# Reading a minibinder interface on interleukin-1

Target, interleukin-1 from Marmotini: RIKSVTCSKFLIRDPNQQVLVLEGGVLKAVPDRHTRTGEIFYIATSKETSSISSGSTTEANHIFLAVCKGKLCLCCDKVKEPKCPLLELKNKNISELNSLDEEYSLPFTFIQEMVGSYFTLESAANPGCFICTSKTPMQPVGMTKEPGKENNTQFKFQIANADLNSTHSG

Starting binder, a 70-residue minibinder: QSESWFELRQLRFILQVVAVDNKSMSEEEKRRILRDILGRVKDIARSSAGDEEIEELAELVQRFIERLMQ

Folding the sequences together gives this model.
């Protein structure tokens, strides 16, 4: 029995009534209308904590994100300036990420921060780069260095009803 | 960092999501989830007696949950 990795399950939406889905191996934002619910994201807390935020406490969460029951992890490898990094999905089980040394888990780490009623997801490997969606429907979920411009970087998380406290491992 | 510390951080994240949820849950379901989280936070605090950092975090989370359940 695998006890160790506590995952929470969510749907993720943007403020433009789009839900995140997996299509053809690519995360996309699509109108949240009469289609099925979005892709279920599996989220786990990273053991690596940074206290580099300026506040009096570490308010941000360091998390890993995965789809496909934790088997496809979101990854943002470090890139050389001035390039913007790419958001990728890697075949790796989210349960394995905390067993890696920080250097190897960092590309899978996102800094989640609450902003009002929304959350932002910043690449820990690429500071200043945020997960984003386009206002144009059916576009891939990507990364941006310019939050608040044409791309949305704020998300709502919706708890999956059946699995709030799921340590349910196969 | 202990397994209890990681669990409290995960519960805090879930709590933040619940706190800002406007429409995906009924008030009854929200209250039920908050009660379950509160129970788990109290269990963690009890099992980690003597760990000041965990006790402090658990108390803050407990107070936040109780305010949301009003």
């Amino acid at each position: 029995r695998i006890k160790s990795v506590t995952c929470s399950k969510f749907l993720i939406r943007d403020p433009n009534q789009q839900v995140l889905v997996l299509e053809g191996g690519v995360l996309k934002a699509v109108p949240d209308r009469h289609t099925r619910t979005g892709e279920i994201f599996y989220i786990a807390t990273s053991k690596e904590t940074s206290s580099i935020s300026s506040g009096s406490t570490t308010e941000a969460n360091h998390i890993f994100l995965a789809v496909c029951k934790g088997k496809l992890c979101l990854c943002c490898d470090k890139v050389k300036e001035p390039k913007c990094p790419l958001l990728e999905l890697k075949n790796k089980n989210i349960s394995e990420l905390n067993s890696l040394d920080e250097e190897y888990s960092l590309p899978f780490t996102f800094i989640q921060e609450m902003v009002g009623s929304y959350f932002t997801l910043e690449s820990a490997a690429n500071p200043g780069c945020f997960i984003c969606t386009s206002k144009t429907p059916m576009q891939p979920v990507g990364m941006t260095k310019e939050p608040g411009k044409e791309n949305n970087t704020q998300f709502k998380f919706q708890i999956a009803n059946a699995d709030l406290n799921s340590t349910h491992s196969g | 960092q202990s397994e209890s510390w990681f669990e409290l951080r995960q519960l805090r994240f879930i709590l933040q999501v619940v706190a800002v949820d406007n429409k995906s849950m009924s008030e009854e379901e929200k209250r039920r989830i908050l009660r379950d989280i509160l129970g788990r936070v109290k269990d963690i605090a009890r099992s980690s007696a003597g760990d000041e950092e965990i006790e402090e975090l658990a108390e803050l989370v407990q107070r936040f949950i109780e305010r949301l359940m009003q």

The site was a face of target strands bearing Phe10, Ile43, Thr45, Phe119 and Phe157, bordered by loops and both ends of the chain. The binder had three helices and laid the first across this face. Every structure and outcome here was predicted by computation, and none was measured. Each design was compared with the baseline, the best design up to that point.

## The first helix and the target's strands

The first design changed binder valine 17 to tyrosine. The valine had packed against target Phe10, Phe119, Phe157 and Ile159. The modelled interface deteriorated sharply, and the binder could not be placed with confidence. A large ring with a hydroxyl probably did not fit a hydrophobic space suited to valine.

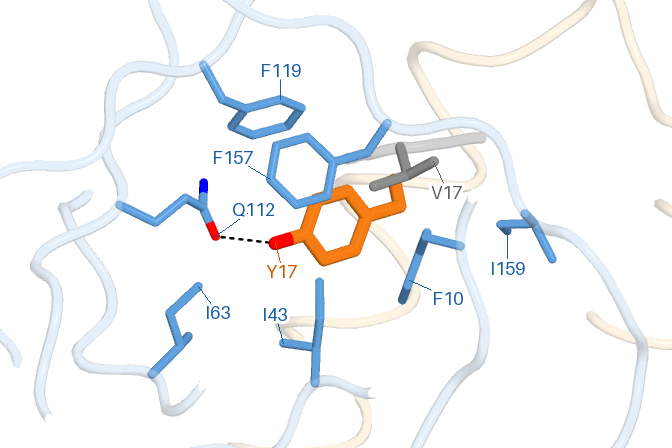
Valine 17 to tyrosine near target Phe10, Phe119 and Phe157, with the old side chain gray, the new one orange and target residues blue. Dashes in these pictures mark polar contacts in a single prediction; the text follows the consensus of the predictions, so the two can differ.

Binder glutamine 10 to alanine came next. The glutamine had packed on target Thr6 and hydrogen bonded to Ser8, Thr45 and the backbone of Ile43 and Thr45. The prediction hardly moved. Alanine only grazed target Thr45, while binder Phe6 began packing there, perhaps compensating for the lost bonds. The baseline kept glutamine.

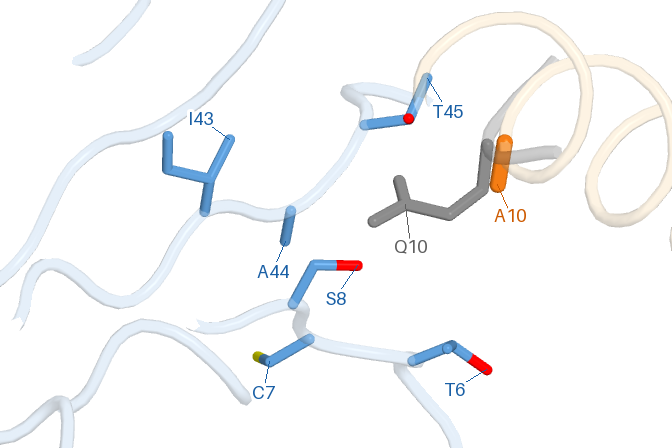
Glutamine 10 to alanine beside target Ser8, Ile43 and Thr45.

Two binder edits were then combined, tryptophan 5 to threonine and isoleucine 33 to tryptophan. The old residues had only brushed target Thr49 and Leu164, respectively. This design came out behind in the prediction. It had no reliable binding pose, and such light contacts did not explain why. Crowding by the new tryptophan was possible, but neither edit was isolated.

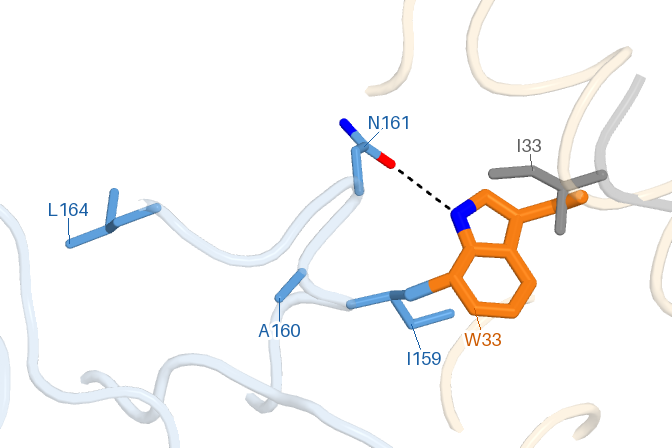
Isoleucine 33 to tryptophan near target Ile159 and Leu164.

Another design paired binder arginine 9 to glutamate with phenylalanine 13 to asparagine. The arginine had packed on target Thr45 and hydrogen bonded to Thr49; the phenylalanine had rested against target Phe10, Ile43, Gln112 and Phe157. The design fell far behind, with no trustworthy pose. Losing a ring from a largely hydrophobic pocket was a plausible cause, although the charge reversal could also have contributed.

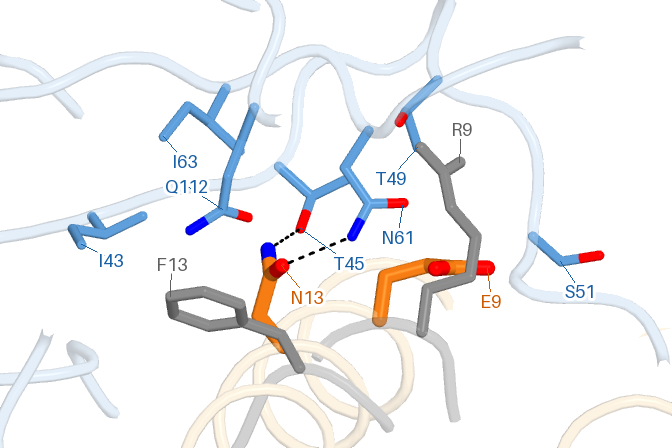
Phenylalanine 13 to asparagine and arginine 9 to glutamate, with target Ile43, Thr45, Thr49 and Gln112.

## The hydrophobic patch and its rim

Binder arginine 9 to asparagine was tried with aspartate 36 to glutamate. The arginine had engaged target Thr45 and Thr49, while the aspartate barely reached target Asn165. The modelled interface improved, and both edits entered the baseline. Asn9 lightly touched target Thr45, Thr49 and Ile52, and Glu36 skimmed target Leu164, Ser166 and Thr167. Binder Gln16 gained a hydrogen bond to the backbone of target Glu59, while binder Ile14 lost its packing on target Ser8. The helix may have settled differently, though neither edit could be credited alone.

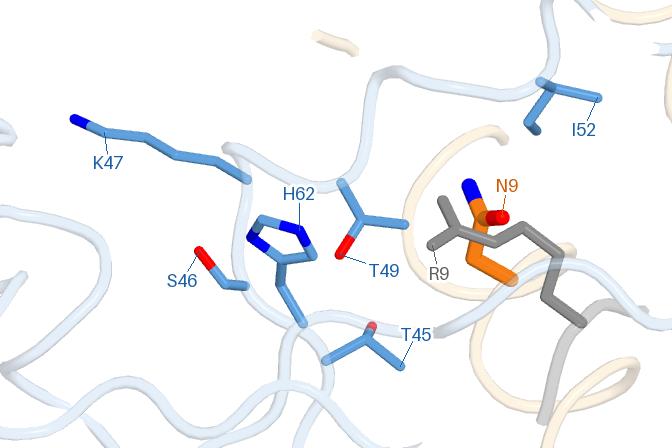
Arginine 9 to asparagine near target Thr45, Thr49 and Ile52.

Binder arginine 40 to glutamine altered a residue in loose contact with target Ile2, Lys3, Ser4 and Ser166. The result was level with the baseline, which stayed as it was. Glutamine brushed target Ile2 and Leu164, apparently trading one marginal set of contacts for another.

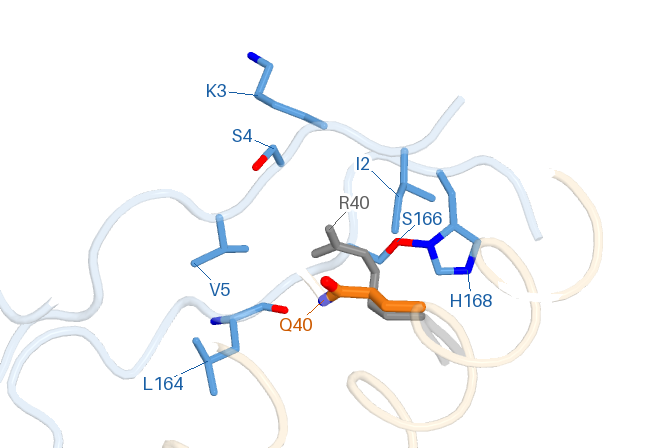
Arginine 40 to glutamine near target Ile2, Lys3, Ser4 and Leu164.

The next design changed binder tryptophan 5 to glutamate and phenylalanine 64 to asparagine. The tryptophan had grazed target Thr49 and Ser50, and the phenylalanine had packed on target Thr57. The modelled interface held roughly steady, and neither edit was kept. Both new residues lacked lasting target contact, and binder Gln16 and Leu60 lost contacts with target Thr57 and Gly55, respectively. Both rings seemed dispensable in this baseline.

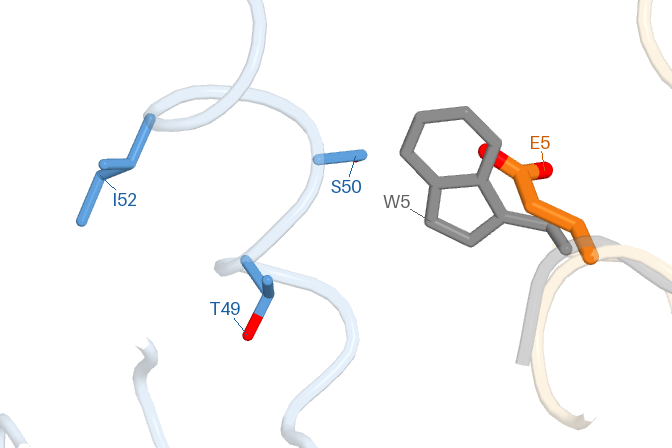
Tryptophan 5 to glutamate near target Thr49, Ser50 and Ile52.

Binder phenylalanine 13 to glutamate, made alone, replaced the ring that lay against target Phe10, Ile43, Gln112 and Phe157. The modelled interface deteriorated severely, and no convincing pose emerged. Burying a carboxylate is costly, but together with the asparagine design, the result suggested a broader need for hydrophobic bulk here.

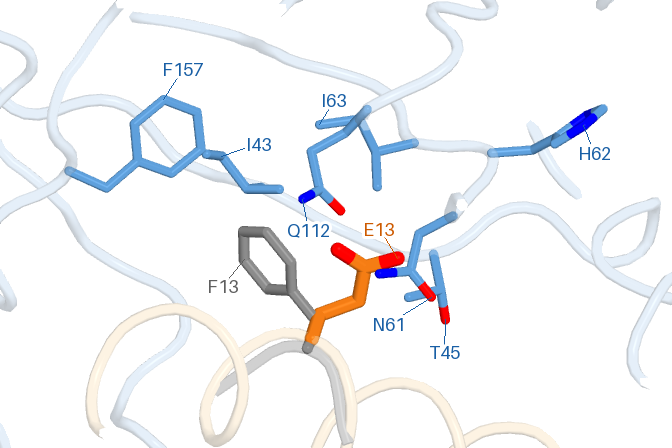
Phenylalanine 13 to glutamate, laid onto the earlier design's pose, with target Ile43, Gln112 and Phe157.

## The loop around target Glu59

Binder arginine 12 to glutamine was combined with valine 18 to methionine. The arginine had hydrogen bonded to target Asn61 and the backbone of Glu59; the valine had just reached target Ile159. The pair came out behind in the prediction. Met18 packed on target Ile159, but Gln12 only skimmed target Ser51 and Asn61. Binder Gln16 also lost its bond to target Glu59, and binder Val20 and Leu60 lost packing. Weaker anchoring of this loop was a likely reason, though the edits were not separated.

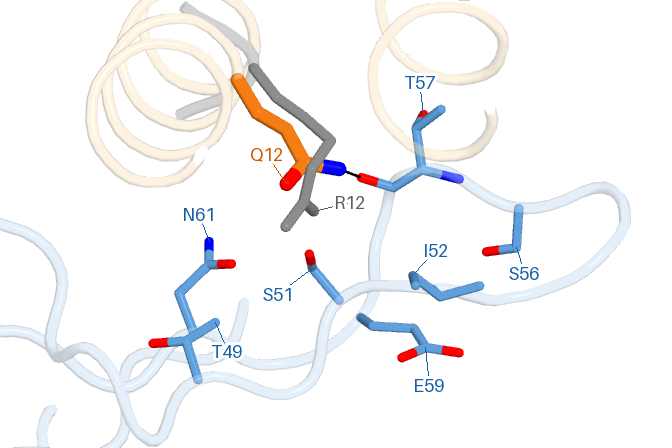
Arginine 12 to glutamine near target Ser51, Glu59 and Asn61.

On the binder's third helix, leucine 60 to arginine replaced a residue that packed on target Gly55. This design came out ahead and became the baseline. Arg60 formed a salt bridge with target Glu59. Binder Trp5 now packed on target Thr45, Lys47 and Thr49, while binder Val20 lost its packing on target Met114. A long, positive side chain probably suited this polar loop better than leucine did.

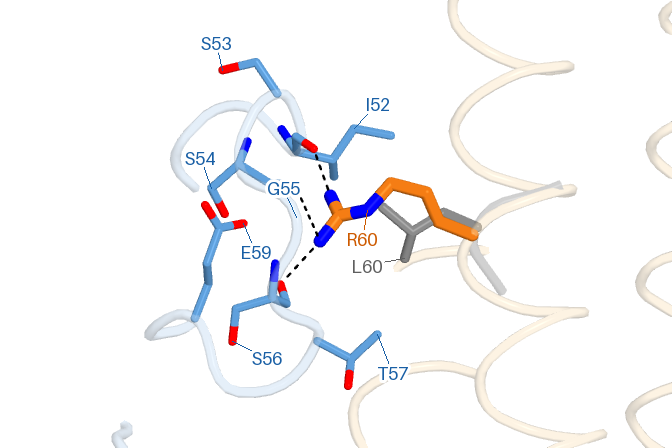
Leucine 60 to arginine beside target Gly55 and Glu59.

## The Lys47 loop and the flanking contacts

Binder tryptophan 5 to arginine came with serine 24 to threonine. The tryptophan had been lying against target Thr45, Lys47 and Thr49, and the serine against target Gln158. The modelled interface deteriorated. Thr24 kept the serine's contact and binder Ile33 gained packing on target Leu164, but Arg5 found no stable partner, and binder Phe6 left target Lys47 and Asn98. Repulsion between Arg5 and target Lys47 may have contributed, although the threonine could not be excluded.

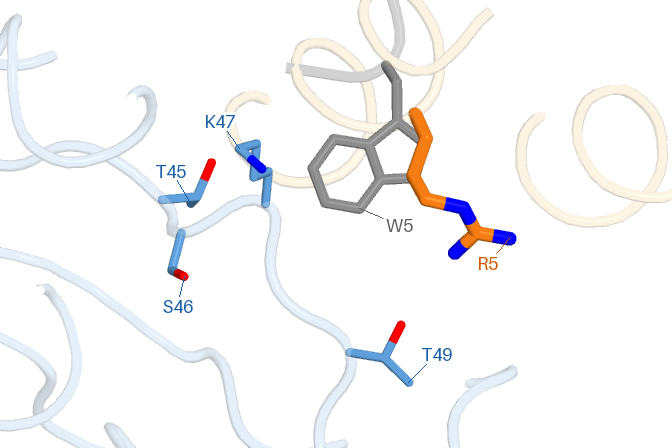
Tryptophan 5 to arginine near target Thr45, Lys47 and Thr49.

Binder arginine 40 to glutamine was repeated on this baseline, where the arginine only brushed target Leu164. This time it came out behind. Glutamine grazed target Ile2, and the distant binder Trp5 lost its packing on target Thr45, Lys47 and Thr49. The local contacts offered no explanation; the edit's effect seemed to depend on the rest of the binder.

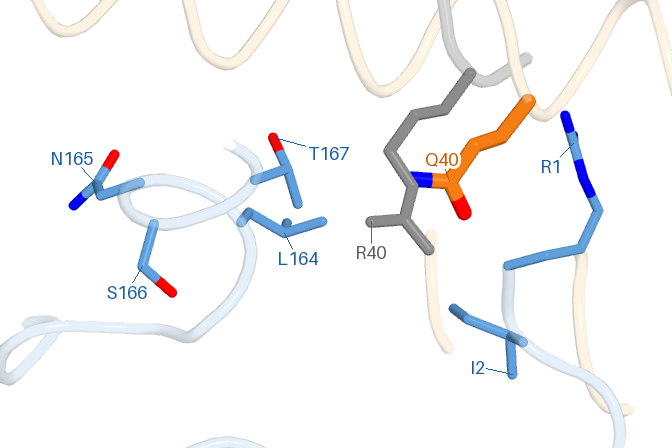
Arginine 40 to glutamine near target Ile2 and Leu164.

Binder phenylalanine 64 to asparagine was then made alone, the ring having no persistent target contact in this baseline. The prediction was essentially unchanged, and phenylalanine stayed. Asparagine made no lasting contact either, and binder Trp5 slipped off target Lys47. Position 64 again appeared peripheral.

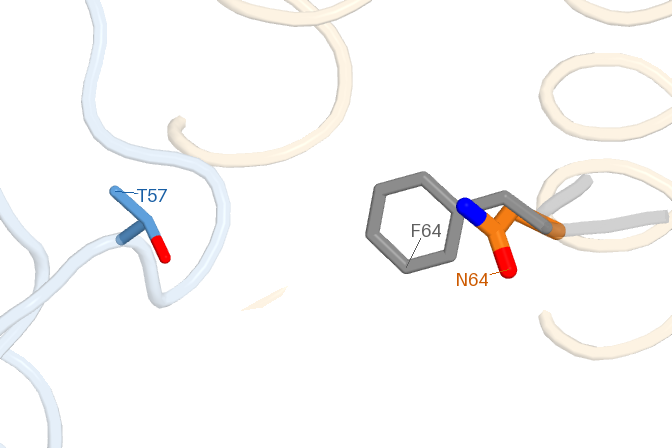
Phenylalanine 64 to asparagine, shown with target Thr57.

Binder phenylalanine 6 to isoleucine replaced a ring packed against target Thr45, Lys47 and Asn98. The modelled interface improved greatly, and the edit joined the baseline. Ile6 packed on target Lys47 and hydrogen bonded through its backbone to target Thr45. Binder Glu7 gained packing on target Ser4 and Val5 and a hydrogen bond to the Val5 backbone, while binder Trp5 lost its packing on target Thr45, Lys47 and Thr49. The smaller side chain probably let this end of the helix sit closer.

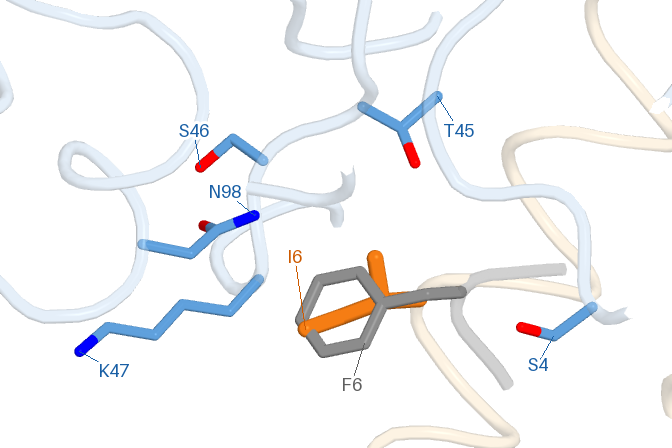
Phenylalanine 6 to isoleucine among target Ser4, Thr45, Lys47 and Asn98.

## The target's chain ends and nearby loops

Binder glutamate 36 to glutamine removed a charge that lay lightly against target Ile2 and Leu164. The design finished about even and was not carried forward. Gln36 packed on target Ile2, and binder Val17 gained packing on target Ile159. The charge seemed unimportant, and the added contacts brought no clear benefit.

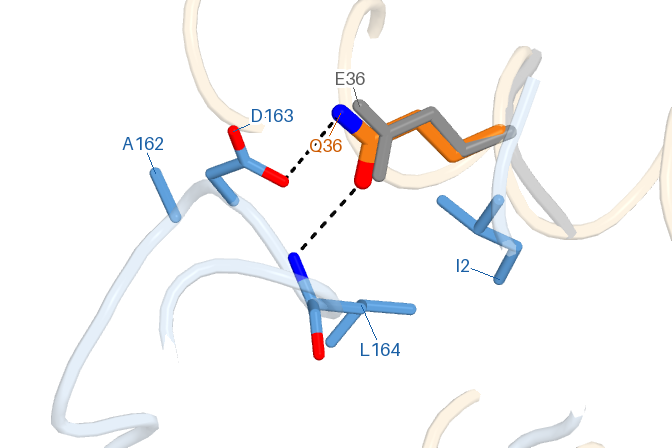
Glutamate 36 to glutamine near target Ile2 and Leu164.

Binder isoleucine 33 to aspartate altered a residue that skimmed target Ile159, Ala162 and Leu164. The modelled interface deteriorated. Asp33 packed on target Leu164, but binder Gln1 lost contact with target Lys47, and binder Arg40 lost its packing on target Ile2. Aspartate is a poor helix former and ill suited to nonpolar neighbours. Since the tryptophan design also lost ground, this position may prefer a medium-sized aliphatic residue.

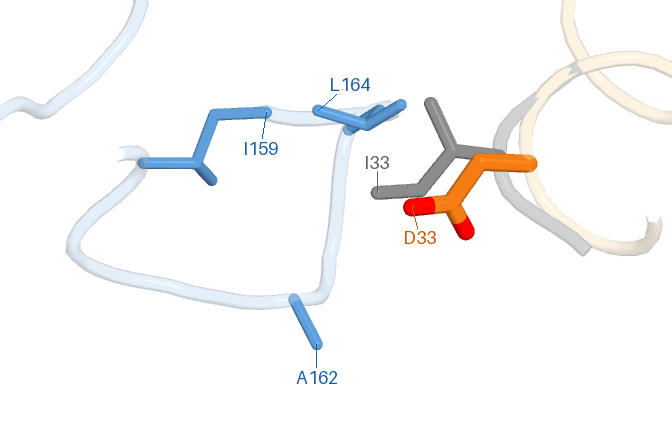
Isoleucine 33 to aspartate near target Ile159, Ala162 and Leu164.

Binder isoleucine 6 to tyrosine was paired with methionine 25 to tryptophan. The isoleucine had engaged target Thr45 and Lys47, and the methionine target Ile159. The design came out far behind in the prediction. Trp25 kept the methionine's contact, while Tyr6 packed on target Thr45, Lys47 and Asn98 without the backbone hydrogen bond. Binder Trp5 regained some packing, but binder Asn9 and Ser24 lost contacts. The resemblance to the Phe6 arrangement suggested that a ring here held the helix away, though Trp25 may have shared the cost.

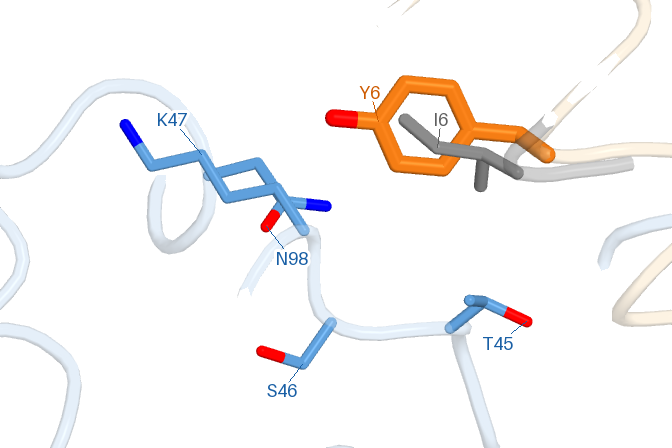
Isoleucine 6 to tyrosine near target Thr45, Lys47 and Asn98.

Binder aspartate 43 to tryptophan changed a residue that barely reached target Arg1. The prediction showed no real difference, and aspartate stayed. Tryptophan also just grazed target Arg1. Binder Arg40 gained contacts with target Lys3 and Val5, and binder Val17 with target Ile159, while binder Gln10 lost packing on target Ala44. Position 43 was probably too far out for its chemistry to matter much.

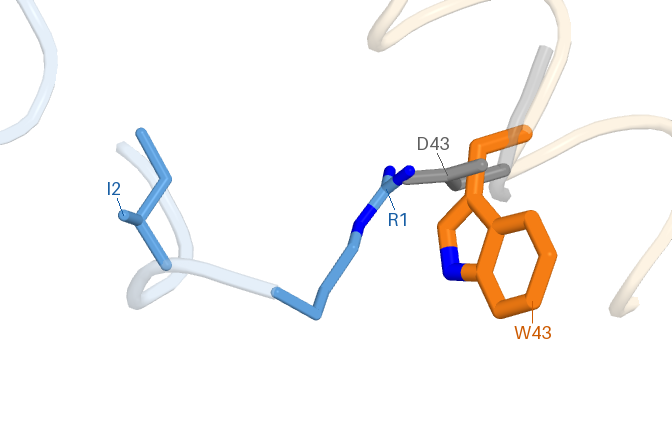
Aspartate 43 to tryptophan near target Arg1 and Ile2.

## What the predictions favored

The best design carried arginine 9 to asparagine, aspartate 36 to glutamate, leucine 60 to arginine and phenylalanine 6 to isoleucine. It came out far ahead of the start, with a confidently predicted interface.

Final binder: QSESWIELNQLRFILQVVAVDNKSMSEEEKRRILREILGRVKDIARSSAGDEEIEELAERVQRFIERLMQ

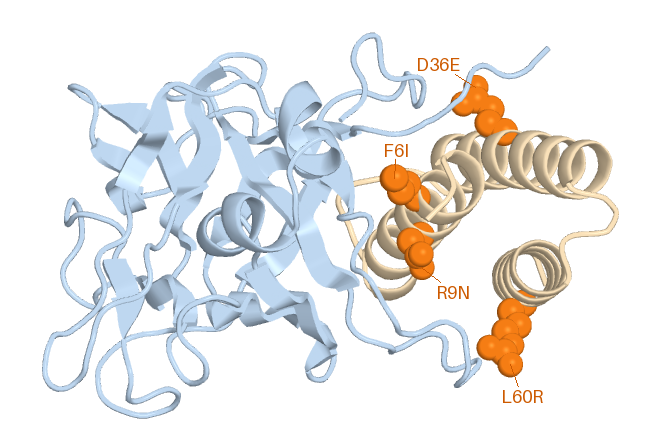
The whole final complex, with the target pale blue, the binder pale orange and side chains that differ from the start as orange spheres.

The binder's first helix carried the modelled interface. The predictions favored a hydrophobic ring at binder position 13 and a small aliphatic residue at 17, both against the patch around target Phe10 and Phe157. At binder position 6 they favored isoleucine over a ring, with the helix backbone bonding to target Thr45.

Around the polar rim they favored arginine at binder position 60, which in the final model bonded to the backbone of target Ile52 and packed on Gly55. Paired edits gave more tentative support to binder Asn9, and to keeping binder Arg12 near target Glu59 and Asn61. Binder Gln10 was richly hydrogen bonded yet replaceable in the starting design, and binder positions 36, 43 and 64 tolerated the changes tried.

The predictions argued against polar or charged residues at binder position 13, tyrosine at 17, aromatic rings at 6 and aspartate at 33.